Fitting an antibody Fv to a Moraxellaceae immunity protein

The starting design is an antibody Fv that sits against an Immunity protein 40 domain-containing protein from Moraxellaceae, mostly through its VH loops. The structures and outcomes described here are computed predictions that no experiment has verified.

Target sequence: MPIELIQDFFVLCNDEKILILGGDIYEKLQDGQFVATYDNWYYEGYNFSESIEMANIYLNKLNEENLYVSFILNN

Starting design: VH: EVQLVQSGAEVKKPGESLKISCKGSGYDRNNVVVGWVRQMPGKGLEWMGIIKPRDGDTRYSPSFQGQVTISADKSITTAYLQWSSLKASDTAMYYCARNDPAGEFAYWGQGTLVTVSS VL: DIVMTQTPLSSPVTLGQPASISCRSSQSLQRRSGRNGLSWLQQRPGQPPRLLIYDASDRASGVPDRFSGSGAGTDFTLKISRVEAEDVGVYYCMQMYRLPFTFGGGTKVEIK

In silico complex, binder last:
Amino acid sequence: MPIELIQDFFVLCNDEKILILGGDIYEKLQDGQFVATYDNWYYEGYNFSESIEMANIYLNKLNEENLYVSFILNN
Amino acid sequence: EVQLVQSGAEVKKPGESLKISCKGSGYDRNNVVVGWVRQMPGKGLEWMGIIKPRDGDTRYSPSFQGQVTISADKSITTAYLQWSSLKASDTAMYYCARNDPAGEFAYWGQGTLVTVSS
Amino acid sequence: DIVMTQTPLSSPVTLGQPASISCRSSQSLQRRSGRNGLSWLQQRPGQPPRLLIYDASDRASGVPDRFSGSGAGTDFTLKISRVEAEDVGVYYCMQMYRLPFTFGGGTKVEIK
């Protein structure tokens, strides 16, 4: 998902009590292809609110343009 | 505390195959990335490539593409670096490195010395 | 590939005196957020690399405050305010802005 949409996604995760295990950052090239940047993070705990907070802290360090995040969720 | 434990030193002849290992933790749950770094005798550090053990996604530096294979087995929390046919120029120290929760390569293995000589 | 150039190649220093290491990248490492994808590693003799500094200026856990990083864009500096005997080793800058990640050539810090 585009990084600028993460706040709407965090609202959903909070409402659904979704545990975010981490994520990967992709860059969208001018030709529309996605390439992995291998920027990432992970969360080792079991608290869904803390997992959302950690994701938010990490993603706010990145710029918003041309970056996409793929979240890893607990099944 | 994450510890990366690499396989022991190797002495090989040109043309032999070799697979060295880097054992870590959390490959099936955590979004782990493992990198391999070469240090030739008396030289600096060179990034070889990177793998995500959870899905096997791999990226090589151009000078190492086609020269080595990077792989992982998340069930035993191990990443691998392997050669199908070693050359004398492969003589080096090999390190594995792994991201911490914030995405920084803070964890390093002790190194595996590979010596390839006739 | 982003080329990383370190100077000096060797930095002999008197105990208790400062050391300064420069790293220059062939292109900007600065993201729009203002963060720079630049790390500093220490390699003591016979040991694996150790992360000292990330994001150009942030110290890793357990790193003494005599180590500081600064710079942005293409020009970065690692400083050791008062060199101790345990600081002997080779220091590398590493860009983590874009794959493939690349290292500077290293700077050897030694006691004269």

Binder residues are marked VH or VL and numbered sequentially along each chain; unmarked residues are the target's. CDR-H2 and VL Leu99 gather around Tyr38, while VH Lys52 and VH Arg54 form salt bridges with Asp24. CDR-H1 and CDR-H3 meet the strand carrying Asn40 and Tyr42, and CDR-L1 reaches Lys61 and Asn63.

How does VH p.Asp28Thr / VL p.Phe101Arg change binding? Neither original residue has a lasting contact with the target. The pair boosts predicted binding greatly, and this variant becomes the working design. The VH Thr28 backbone hydrogen-bonds to Glu44, VL Arg101 forms a salt bridge with Asp39, and VL Arg31 settles against Leu62 and Glu64. Dropping a negative charge and adding a positive one plausibly suits these acidic surroundings, though neither mutation can take sole credit.

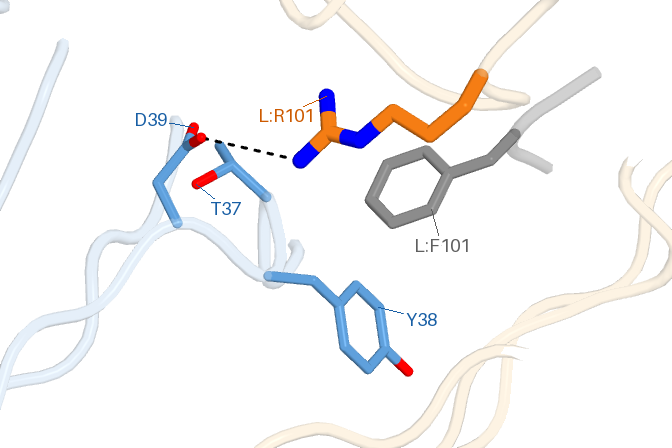
VL p.Phe101Arg beside Thr37, Tyr38 and Asp39, with the old side chain gray, the new one orange and target residues blue. Dashes in these pictures mark polar contacts in a single prediction; a bond that most other predictions lack is treated as absent in the text.

If the working design acquires VL p.Arg31Leu, which way does binding move? The arginine lies against Leu62 and Glu64. The prediction is sharply downward, so arginine stays. Leucine loses those contacts and only grazes Lys61, suggesting that a short, greasy side chain cannot replace a long, positive one beside Glu64.

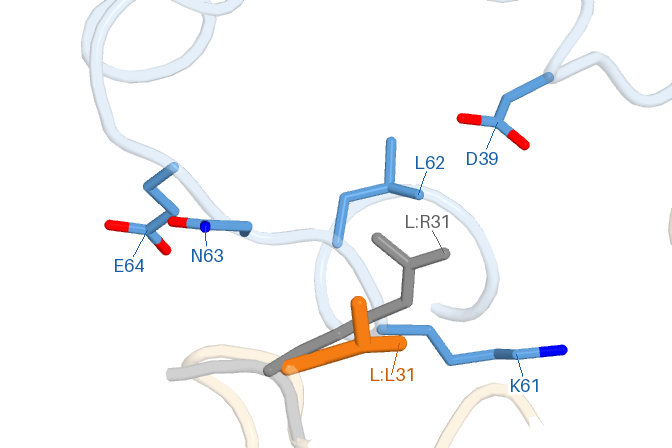
VL p.Arg31Leu with target Asp39 and Lys61 through Glu64.

Could VH p.Asp100Thr give a tighter hold? This CDR-H3 aspartate only brushes Tyr42. No, the modelled hold is looser, and the mutation is dropped. Threonine touches Tyr42 just as lightly, and CDR-H1 even gains hydrogen bonds, so the contacts do not explain the loss.

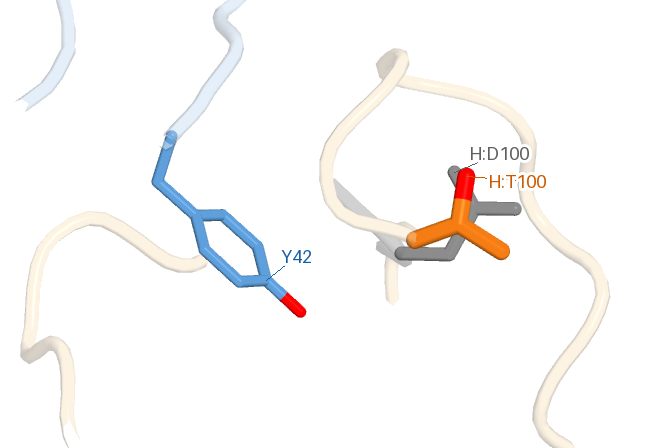
VH p.Asp100Thr beside target Tyr42.

Does VH p.Glu104Tyr make a better, worse or equivalent binder? The glutamate, in CDR-H3, forms a salt bridge with Lys61. The variant is predicted to be about equivalent and is not kept. Tyrosine hydrogen-bonds to the same lysine, so one polar contact may be standing in for another.

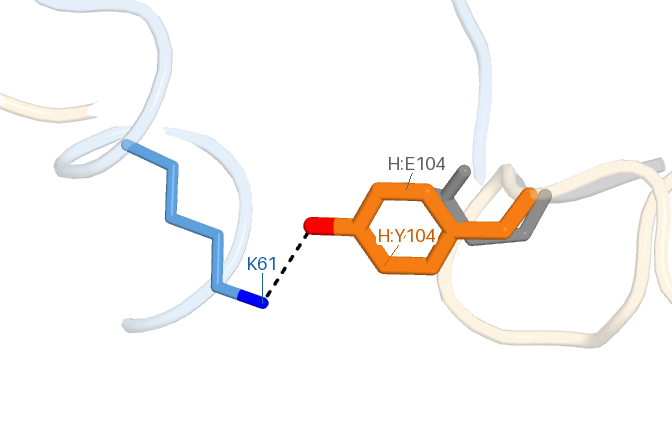
VH p.Glu104Tyr beside target Lys61.

What does VH p.Arg54Trp do to binding? This CDR-H2 arginine pairs with Asp24 and rests on Ile72. Predicted binding is left much as it is, and arginine remains. Tryptophan lies against Asp24, which also loses its salt bridge to VH Lys52. New contacts elsewhere, including VH Tyr27 against Tyr42, may compensate.

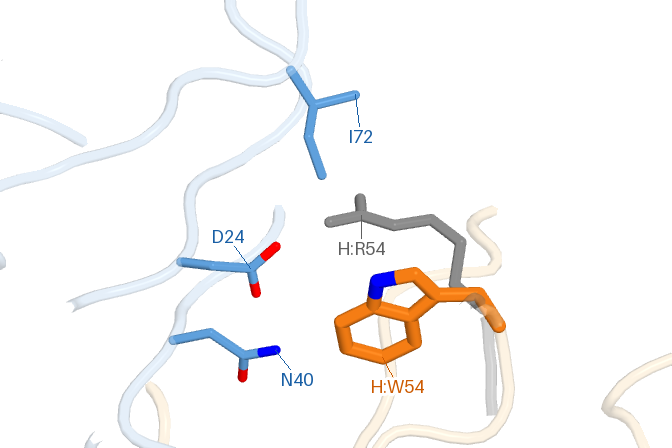
VH p.Arg54Trp with target Asp24, Asn40 and Ile72.

Where would binding go with VH p.Asn31Ile / VH p.Val33Pro in CDR-H1? The asparagine hydrogen-bonds to the backbones of Gly23 and Trp41 and contacts Asn40 and Ile72, while the valine touches Tyr38. Binding is expected to fall, so both mutations are set aside. Isoleucine keeps the Asn40 and Ile72 contacts and adds Tyr42, and proline meets Tyr38 and Asn40. The cost could come from losing the amide's hydrogen bonds, from proline constraining the backbone, or both.

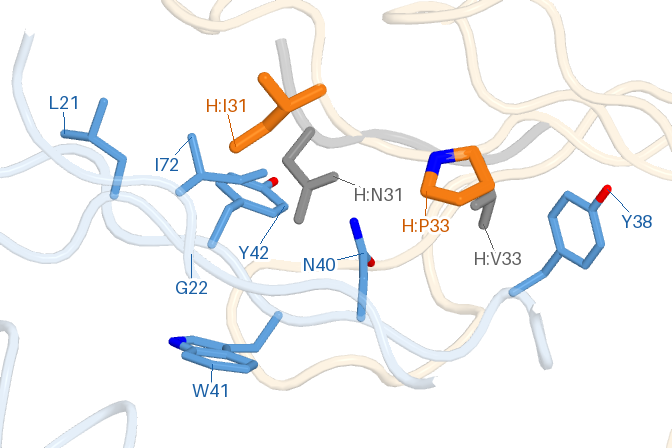
VH p.Asn31Ile / VH p.Val33Pro among target residues including Tyr38, Asn40, Trp41, Tyr42 and Ile72.

Can VH p.Gly103Val tighten the grip? This CDR-H3 glycine skims Asn40 and Tyr58. No, the computed grip loosens, and glycine stays. Valine finds no stable partner, and CDR-H1 loses contacts with Trp41, Tyr42 and Glu44. The loop may need glycine's small size or flexibility to seat the binder.

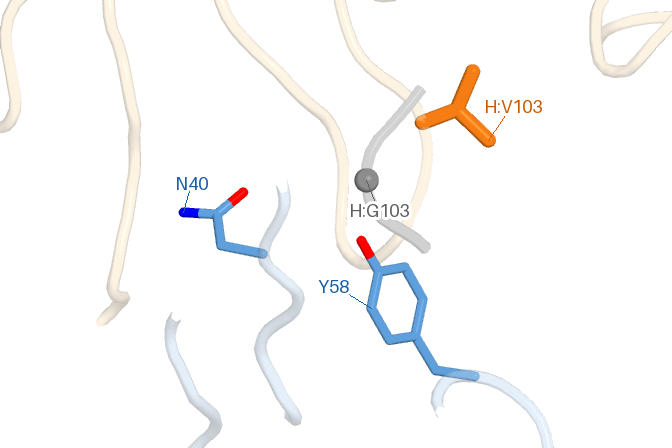
VH p.Gly103Val near target Asn40 and Tyr58.

Is the binder better, worse or the same with VH p.Arg59Thr? The CDR-H2 arginine hydrogen-bonds to the Ala36 backbone and leans on Tyr38. It is predicted to be about the same, and the working design stands. Threonine still touches Tyr38 and hydrogen-bonds to it through both backbone and side chain, perhaps offsetting the loss of the Ala36 bond and of the bridge from VH Lys52 to Asp24.

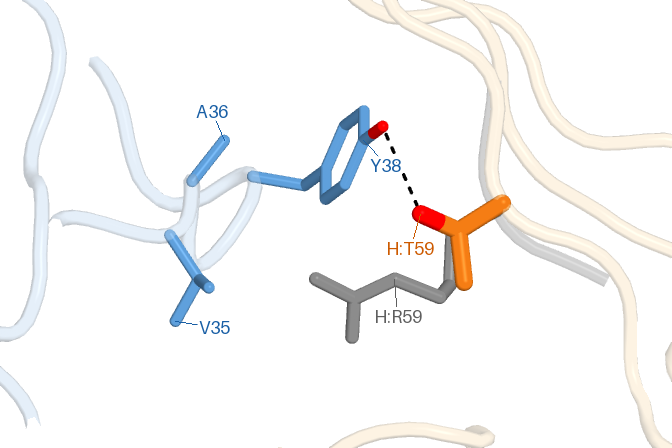
VH p.Arg59Thr with target Val35, Ala36 and Tyr38.

How does binding respond to VL p.Arg32Gln? This CDR-L1 arginine runs along Asn63, Glu64 and Glu65, forming a salt bridge with the last. Modelled binding hardly changes, and the mutation is not adopted. Glutamine keeps only a contact with Glu64, which suggests that the Glu65 bridge adds little.

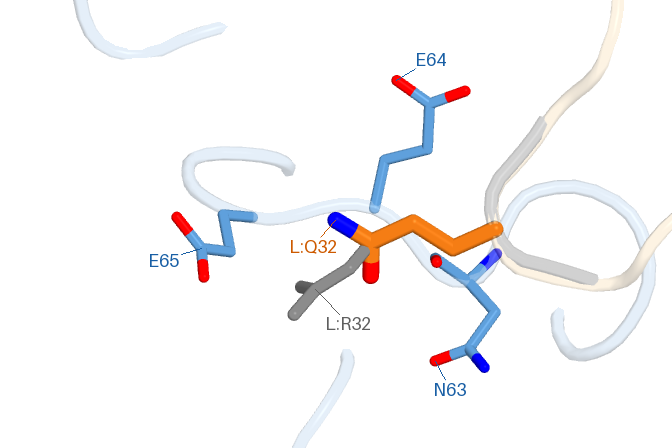
VL p.Arg32Gln beside target Asn63, Glu64 and Glu65.

Suppose the working design takes on VH p.Asp57Glu / VL p.Arg31Gln: which way does binding shift? The aspartate sits against Tyr38, and the arginine against Leu62 and Glu64. The predicted shift is downward, and neither mutation is kept. VH Glu57 trades its packing for a backbone hydrogen bond to Tyr38, while VL Gln31 scarcely reaches Lys61. The resemblance to the earlier leucine variant points to the missing arginine, although the VH mutation may contribute.

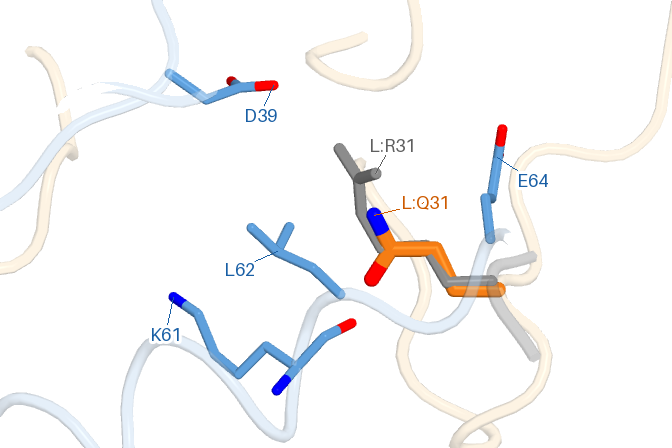
VL p.Arg31Gln with target Asp39, Lys61, Leu62 and Glu64.

Might VL p.Arg35Tyr hold the target more tightly? This CDR-L1 arginine lies against Lys61. Yes, the predicted hold is tighter, and the variant becomes the working design. Tyrosine rests on the same lysine, and VH Thr28 gains a hydrogen bond to Glu44. A neutral aromatic ring probably suits lysine's long, positively tipped side chain better than another positive charge does.

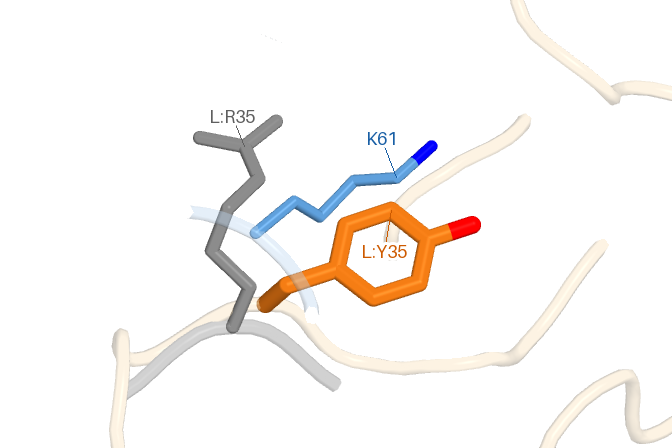
VL p.Arg35Tyr beside target Lys61.

Does VH p.Ile50Asp / VL p.Leu99Met leave the binder better, worse or equivalent? Both original side chains, in CDR-H2 and CDR-L3, press against Tyr38. The prediction is a far worse binder, and the pair is discarded. Aspartate still meets Tyr38, but methionine has no settled contact, and VH Val33 and VH Asp57 lose their packing on that tyrosine. Placing a charge against the ring is a plausible cost, but it cannot be separated from losing the leucine.

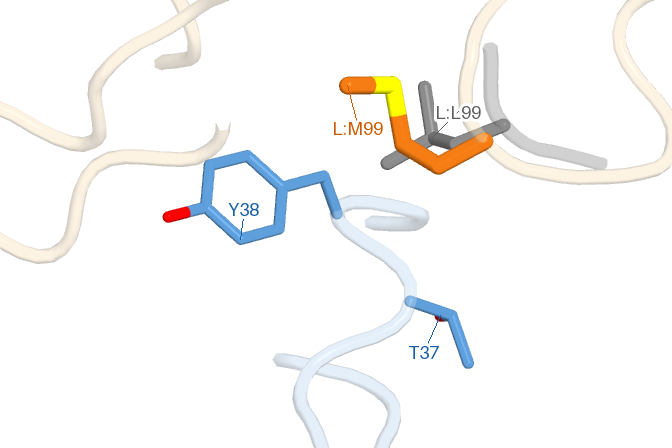
VL p.Leu99Met near target Thr37 and Tyr38.

What effect does VH p.Ile51Met have? This CDR-H2 isoleucine makes only glancing contact with Tyr38. Computed binding stays about as it is, so isoleucine remains. Methionine is equally peripheral, which probably explains the indifference, although VH Val33 loses touch with Tyr38 and VH Arg59 loses its bond to Ala36.

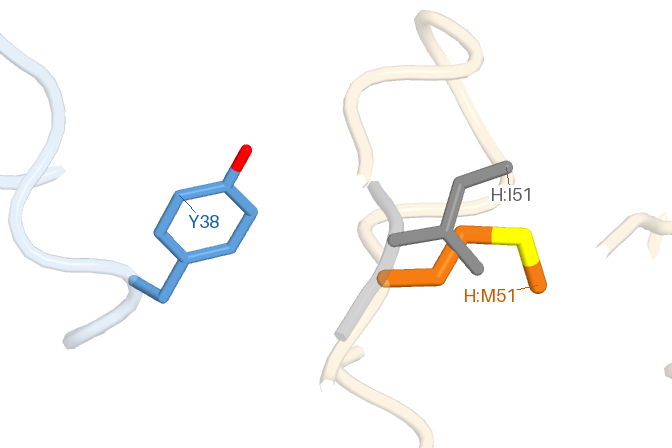
VH p.Ile51Met near target Tyr38.

In which direction would VH p.Arg59Trp move binding? The arginine still bonds to the Ala36 backbone and lies on Tyr38. Predicted binding moves upward, making this the working design. Tryptophan rests against Tyr38 and makes a backbone hydrogen bond to it, while VH Asn30 gains contacts with Tyr42 and Glu44. Threonine makes that backbone bond too without a net benefit, so the broad aromatic ring is the likelier source of the gain.

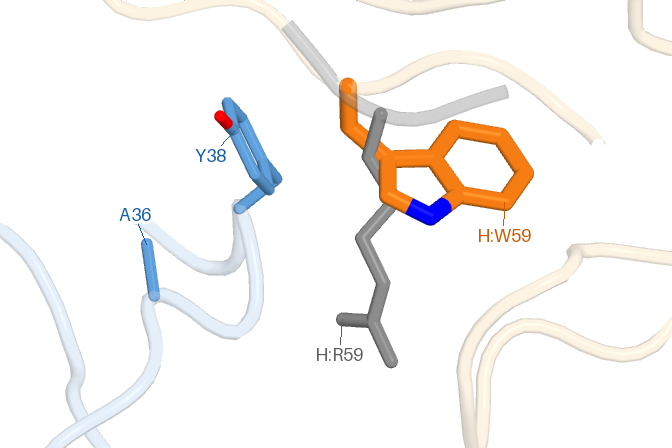
VH p.Arg59Trp with target Ala36 and Tyr38.

Could VL p.Arg101Lys strengthen the hold? This CDR-L3 arginine pairs with Asp39 and hydrogen-bonds to the Thr37 backbone. No, the expected hold stays similar, and arginine is retained. Lysine preserves the salt bridge without the Thr37 bond, suggesting that the charge matters more.

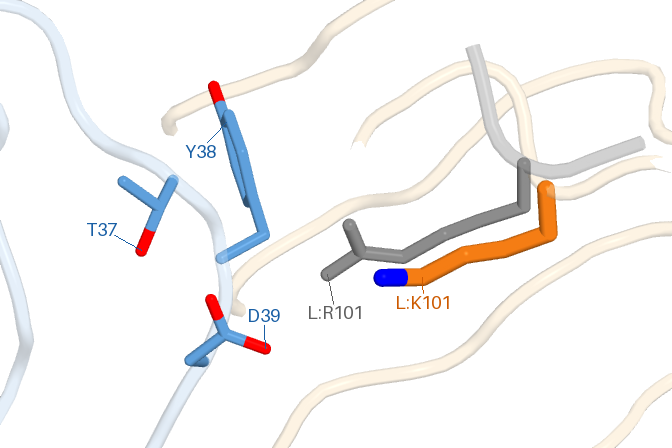
VL p.Arg101Lys beside target Thr37, Tyr38 and Asp39.

Is VL p.Arg101Gln better, worse or equivalent? It replaces the same arginine, with its links to Thr37 and Asp39. It gives a worse predicted binder and is dropped. Neutral glutamine makes no persistent target contact. Set beside the lysine variant, this supports a need for positive charge opposite Asp39.

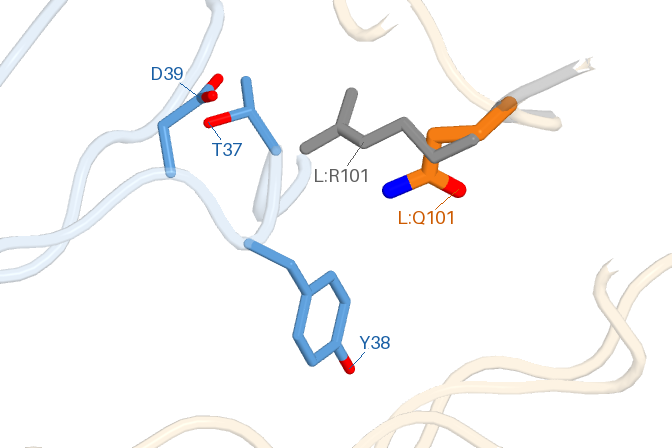
VL p.Arg101Gln beside target Thr37, Tyr38 and Asp39.

How does VH p.Thr58Trp alter binding? This CDR-H2 threonine hydrogen-bonds to Tyr38 through its backbone. The mutation erodes predicted binding and is left out. The backbone bond survives, but tryptophan adds no contact of its own. VH Asn30 loses Tyr42 and Glu44, and VL Leu99 loses Thr37, so the extra bulk may shift how the binder sits.

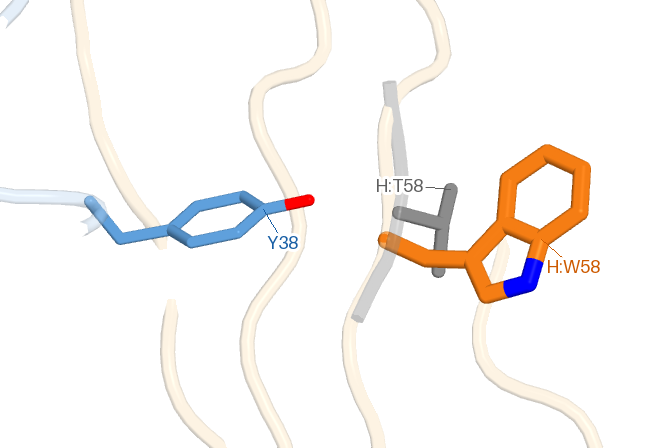
VH p.Thr58Trp beside target Tyr38.

The best design overall carries VH p.Asp28Thr / VH p.Arg59Trp / VL p.Arg35Tyr / VL p.Phe101Arg and is predicted to bind far better than the start.

Final design: VH: EVQLVQSGAEVKKPGESLKISCKGSGYTRNNVVVGWVRQMPGKGLEWMGIIKPRDGDTWYSPSFQGQVTISADKSITTAYLQWSSLKASDTAMYYCARNDPAGEFAYWGQGTLVTVSS VL: DIVMTQTPLSSPVTLGQPASISCRSSQSLQRRSGYNGLSWLQQRPGQPPRLLIYDASDRASGVPDRFSGSGAGTDFTLKISRVEAEDVGVYYCMQMYRLPRTFGGGTKVEIK

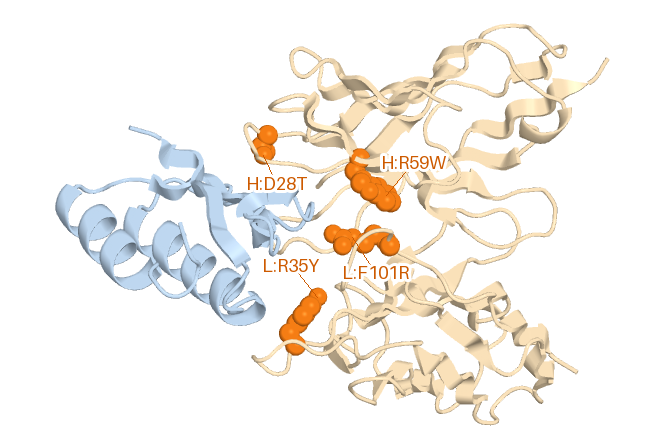
The whole final complex, with the target pale blue, the binder pale orange and side chains that differ from the start as orange spheres.

Against this target, the predictions favor hydrophobic and aromatic packing around Tyr38, supplied by VH Ile50, VH Trp59 and VL Leu99. They also favor side chains matched to local charge: arginine or lysine at VL 101 opposite Asp39, arginine at VL 31 beside Leu62 and Glu64, and tyrosine over arginine at VL 35 against Lys61. Along the Asn40 to Tyr42 strand, the favored design keeps hydrogen bonds from VH Asn31 and CDR-H3, with glycine at VH 103 and aspartate at VH 100.

VH 51, VH 54, VH 104 and VL 32 tolerate the replacements tried, so not every salt bridge appears essential. The predictions disfavor neutral replacements at VL 31 or VL 101 and added bulk at VH 58 or VH 103. On the evidence of paired mutations only, they also argue against disturbing VH Asn31 and VH Val33, or the nonpolar side chains at VH 50 and VL 99 that meet Tyr38.